User: The target is a ribosomal protein eL8/eL30/eS12/Gadd45 domain-containing protein from Eubacteriales: MGTPDRTLGALGLCAKARALVCGTPMICEALAGRRKPRLTVLAADNSAATDKRLEDKCRYYGVPTVRIAQDGEALARAVGKSGRLAAVAVTDENLCRLVRSTLDTRNENHNT

The starting binder is a nanobody, numbered sequentially: EVQLVESGGGLVQAGGSLRLSCVASGITIGIISMAWYRQPPGNERDWVATIGLAKTYYADSVKGRFTVSRDNAKNTLYLQMNSLEPEDTATYYCWDEFNSIWGQGTLVTVSS

How does it sit?

Expert: All structures and binding effects here are computed predictions, not experimental findings. In CDR1, Ile31 pairs backbones with target Arg67, and Ser33 hydrogen-bonds to target Glu55 and Arg59. In CDR2, Leu53 rests against target Leu42, Glu55 and residues 65–67. In CDR3, Glu97 forms a salt bridge with target Arg59, while Phe98 covers target Leu39, Pro64, Val66, Arg100 and Leu103.

User: Taking each design against the current lead, how would you classify the binder replacements Gly26Glu + Gly52Met + Glu97Arg?

Expert: Strongly detrimental, as predicted. No reliable pose emerges. Arg97 would turn the salt bridge with target Arg59 into repulsion, a plausible cause, though both glycine replacements also add bulk near the target.

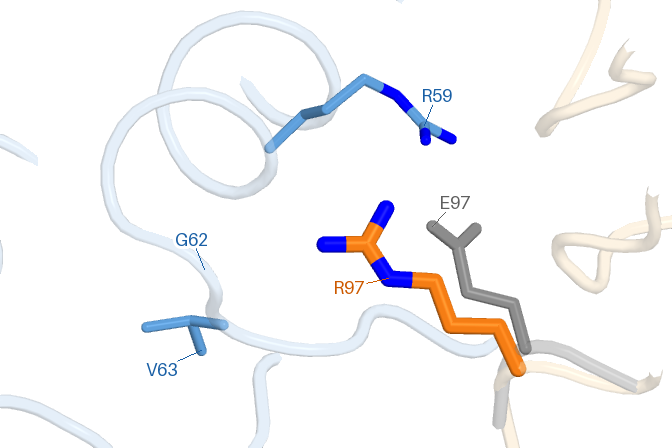
Glu97Arg overlaid on the earlier pose near target Arg59, with the old side chain gray, the new orange and target residues blue. Dashes in these pictures mark polar contacts in a single prediction; a bond that most other predictions lack is treated as absent in the text.

User: Should I prioritize Ile31Met?

Expert: Yes, predicted binding rises, making this the current lead. Methionine keeps isoleucine's contacts with target Val66 and Arg67, and the binder's Gly30 gains a backbone hydrogen bond to that arginine. An unbranched side chain may let CDR1 settle better against the strand.

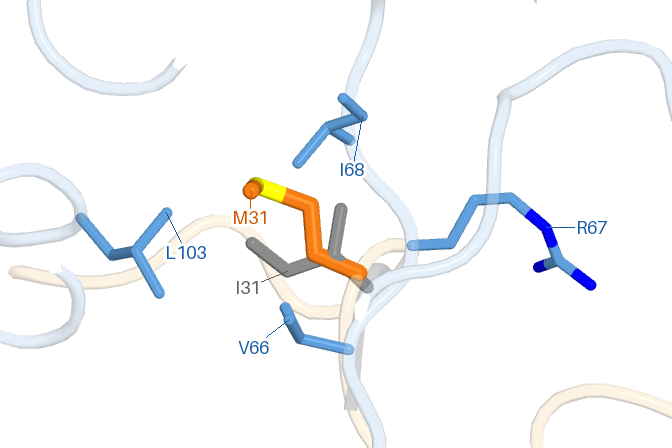
Ile31Met with target Val66, Arg67 and Leu103.

User: Does Gly26Ser + Thr50Leu + Phe98Asn weaken or strengthen the grip?

Expert: It greatly weakens the predicted grip, leaving placement uncertain. Small, polar asparagine probably suits the largely hydrophobic target patch under Phe98 poorly, though its effect is not isolated.

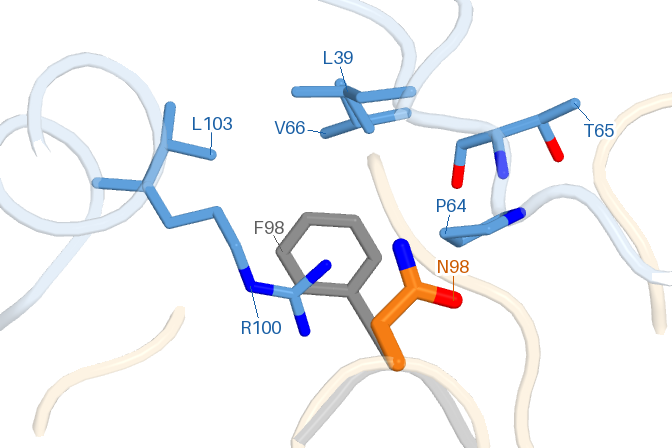
Phe98Asn overlaid on the earlier pose near target Leu39, Val66 and Leu103.

User: What would you expect from Gly26Arg + Ser33Arg + Tyr57Trp?

Expert: Probably much weaker binding. Arg33 reaches target Val63 and Thr65 but lies against target Arg59, which loses its salt bridge to the binder's Glu97. Arg26 loses glycine's hydrogen bonds to target Thr105. Trp57's added contact with target Glu55 apparently cannot compensate.

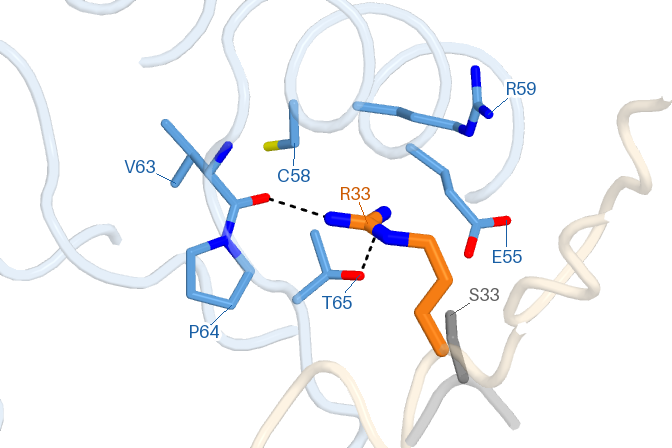
Ser33Arg with target Arg59, Val63 and Thr65.

User: Is binding enhanced by Ile32Ala + Glu97Tyr + Phe98Ile?

Expert: No, it is predicted to be greatly diminished, with no dependable pose. Losing both the charge facing target Arg59 and the neighboring phenylalanine ring likely undermines CDR3's hold.

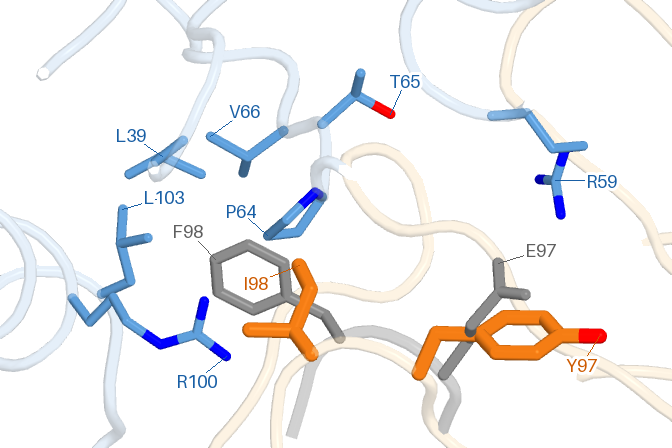
Phe98Ile + Glu97Tyr overlaid on the earlier pose near target Arg59 and Val66.

User: How would you classify Ile27Asp + Lys55Arg + Phe98Gly?

Expert: Severely detrimental in the prediction, which finds no convincing arrangement. Glycine would leave the target patch under Phe98 bare, while Arg55 would keep a positive charge beside target Lys52.

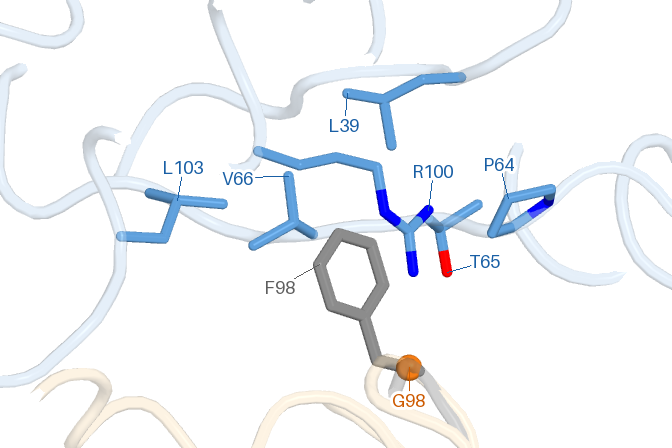
Phe98Gly overlaid on the earlier pose near target Pro64, Val66 and Leu103.

User: Is Gly26Phe + Thr28Ser + Leu53Phe worth prioritizing?

Expert: Yes, predicted binding rises, and this becomes the current lead. Phe53 keeps leucine's packing partners and adds target Asp51, Phe26 leans on target Arg106, and Met31 now reaches target Leu103. Ser28 makes no lasting contact. Broader packing may outweigh Ser33's lost hydrogen bond to target Glu55, but no single replacement can be credited.

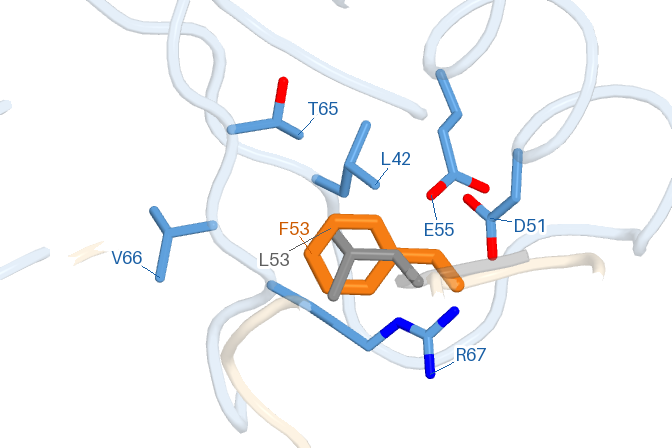
Leu53Phe with target Leu42, Asp51, Glu55 and Arg67.

User: What does Lys55Asn do to the grip?

Expert: It weakens it, by prediction. Asparagine removes the like charge beside target Lys52 and hydrogen-bonds to target Lys52, Glu55 and Asp56. However, lysine's salt bridge to Asp56 goes, and the binder's Ser33 and Glu97 both release target Arg59. Those losses apparently matter more.

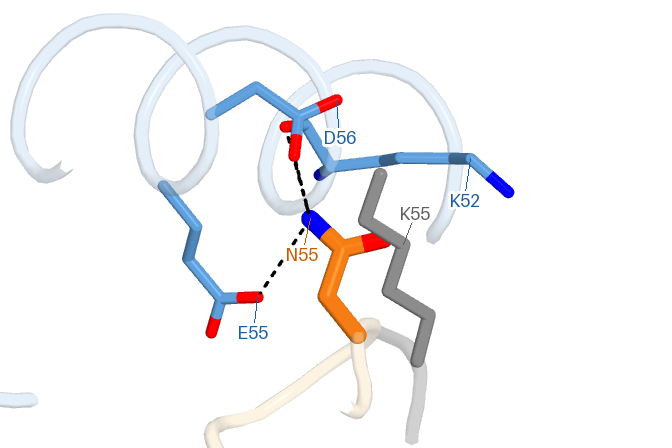
Lys55Asn with target Lys52, Glu55 and Asp56.

User: What should I expect from Phe26Leu + Ile32Ser + Tyr57Arg?

Expert: Probably far weaker binding, with no settled pose. The rings lying against target Arg106 and Arg59 both go, and Arg57 could repel the latter.

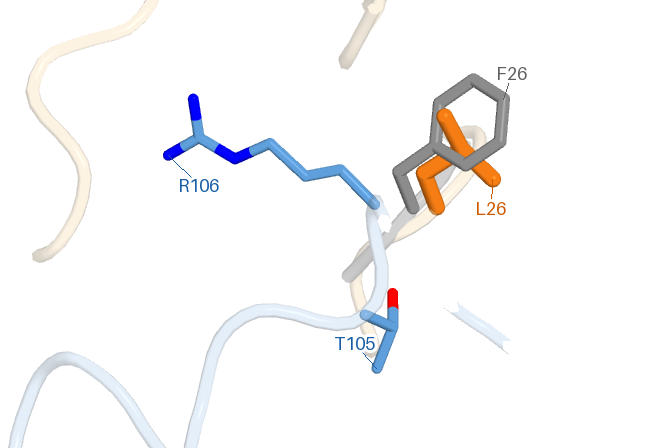
Phe26Leu overlaid on the earlier pose near target Thr105 and Arg106.

User: Does Gly52Ser enhance binding?

Expert: No, predicted binding drops sharply and the pose becomes unreliable. Gly52 only grazes target Glu55 and Arg59, so its contacts do not explain this.

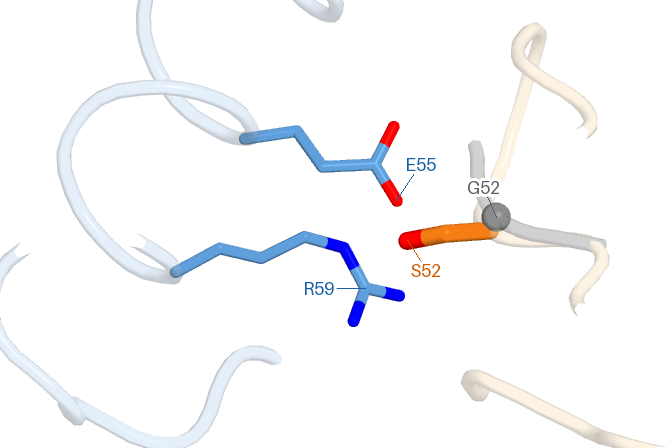
Gly52Ser overlaid on the earlier pose near target Glu55 and Arg59.

User: Is Met31Ile + Glu97Asp + Phe98Leu enhancing, neutral or detrimental?

Expert: Strongly detrimental, the prediction says. Asp97 keeps the charge but loses the salt bridge to target Arg59, perhaps being too short. Leu98 misses target Leu39, Thr65 and Leu103, and Ile31 loses packing against target Val66 and Arg67.

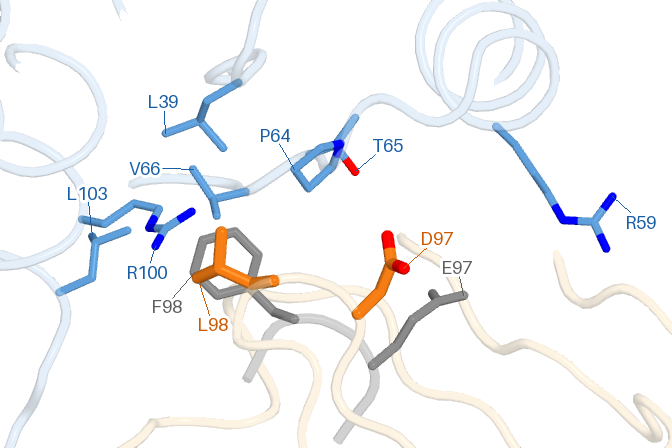
Phe98Leu + Glu97Asp with target Leu39, Arg59 and Leu103.

User: Should I prioritize Gly52Ser + Lys55Tyr + Ser100Lys?

Expert: Yes, predicted binding rises, so this is now the current lead. Ser52 hydrogen-bonds to target Glu55, as Ser33 does again. Tyr55 gives up the salt bridge to target Asp56 but lies against target Ala48 and Lys52 without charge repulsion. Lys100 has no persistent contact. Since Gly52Ser alone fares badly, its effect evidently depends on the accompanying replacements.

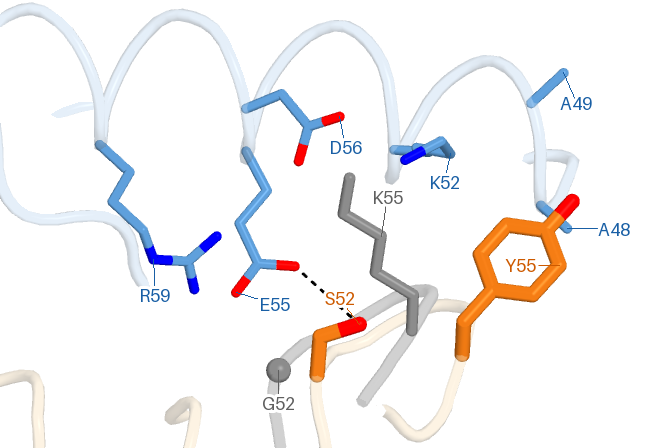
Lys55Tyr + Gly52Ser with target Ala48, Lys52 and Glu55.

User: Does Ile32Val + Tyr57Ala + Phe98Leu strengthen or weaken the grip?

Expert: It weakens the modelled grip. Leu98 again covers less of the target than phenylalanine, Ala57 loses tyrosine's hydrogen bond to target Lys52, and Val32 no longer brushes target Val66.

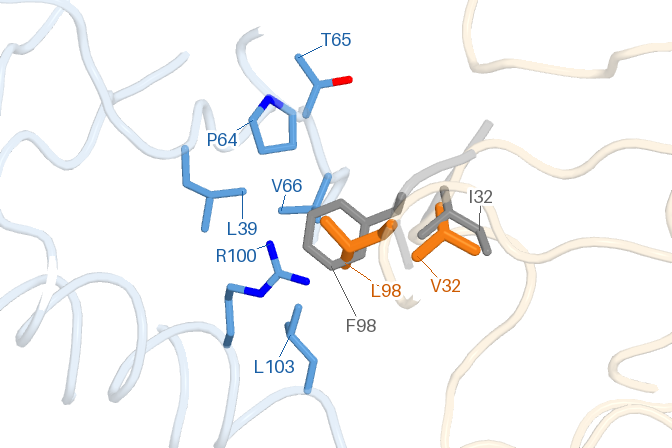
Phe98Leu + Ile32Val with target Leu39, Val66 and Leu103.

User: What would you expect Tyr57His to do?

Expert: Probably weaken binding. Histidine loses the hydrogen bond to target Lys52, and the binder's Tyr55 trades packing against target Ala48 for a hydrogen bond to target Asp56. Tyrosine's longer reach seems useful at 57.

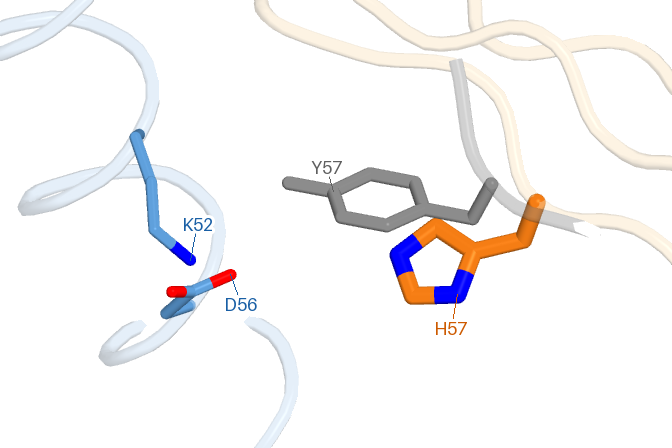
Tyr57His with target Lys52 and Asp56.

User: Is binding enhanced by Ser28Thr + Ser52Asn + Phe53Asn?

Expert: No, it is greatly diminished in the prediction, and the binder shifts. Thr28 pairs backbones with target Thr105 and Asn52 still bonds to target Glu55, but Asn53 retains only target Arg67, whose backbone pairing with Met31 breaks. Phe53's broad packing may help fix the pose.

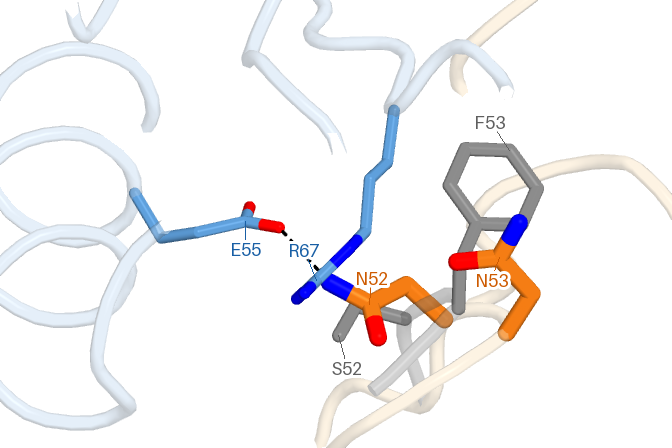
Phe53Asn + Ser52Asn near target Glu55 and Arg67, with the old binder overlaid on the new pose.

User: How would you classify Met31Ile + Phe53Leu + Glu97Gln?

Expert: Strongly detrimental, as computed. Ile31 keeps methionine's contacts, but Leu53 loses target Leu42, Asp51 and Thr65. Uncharged Gln97 loses the salt bridge to target Arg59, and relieving the like charge near target Glu55 apparently does not repay these losses.

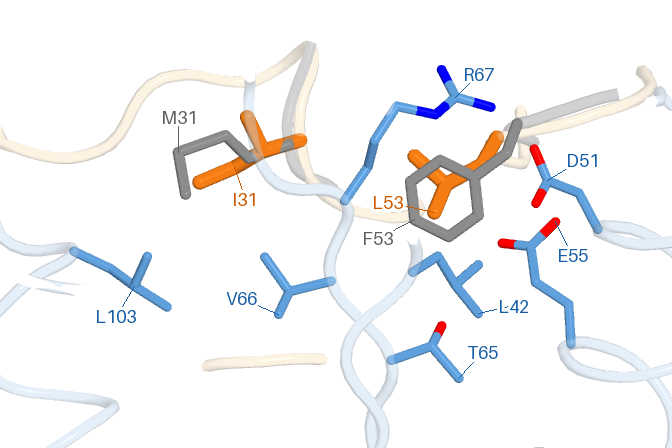
Phe53Leu + Met31Ile with target Leu42, Asp51 and Val66.

User: Does Ile27Leu + Phe53Lys + Tyr55Gln deserve priority?

Expert: No, predicted binding falls steeply, with no trustworthy pose. Lys53 would put a positive charge near target Leu42 and Arg67, and Gln55 removes the ring against target Ala48 and Lys52. Either could contribute.

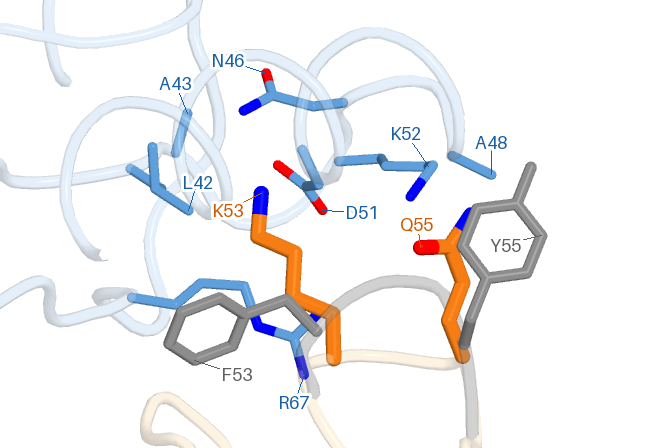
Phe53Lys + Tyr55Gln overlaid on the earlier pose near target Leu42, Lys52 and Arg67.

User: Which design is best overall?

Expert: The one carrying Gly26Phe + Thr28Ser + Ile31Met + Gly52Ser + Leu53Phe + Lys55Tyr + Ser100Lys. It is predicted to bind far better than the start, with a confidently modelled interface: EVQLVESGGGLVQAGGSLRLSCVASFISIGMISMAWYRQPPGNERDWVATISFAYTYYADSVKGRFTVSRDNAKNTLYLQMNSLEPEDTATYYCWDEFNKIWGQGTLVTVSS

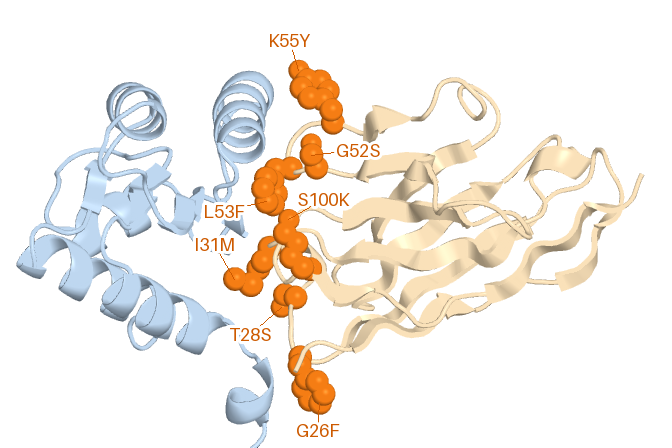
The final complex, with the target pale blue, the binder pale orange and side chains differing from the start as orange spheres.

User: What does this target want from a binder?

Expert: The predictions favor broad aromatic packing on two patches: binder Phe53 against target Leu42, Asp51, Glu55 and residues 65–67, and binder Phe98 over target Leu39, Pro64, Val66 and Leu103. They also favor Glu97 facing target Arg59, although these three positions are only ever changed alongside others.

Single replacements support flexible, hydrophobic Met31 along the target strand at Val66 and Arg67, and Tyr57 reaching target Lys52. Phe26 against target Arg106, Tyr55 against target Ala48 and Lys52, and small hydrogen-bonding serines at 33 and 52 facing target Glu55 complete the favored interface.

The predictions argue against smaller or polar side chains in place of Phe53 or Phe98, shortening or neutralizing Glu97, adding positive charge near target Arg59, and introducing Ser52 on its own.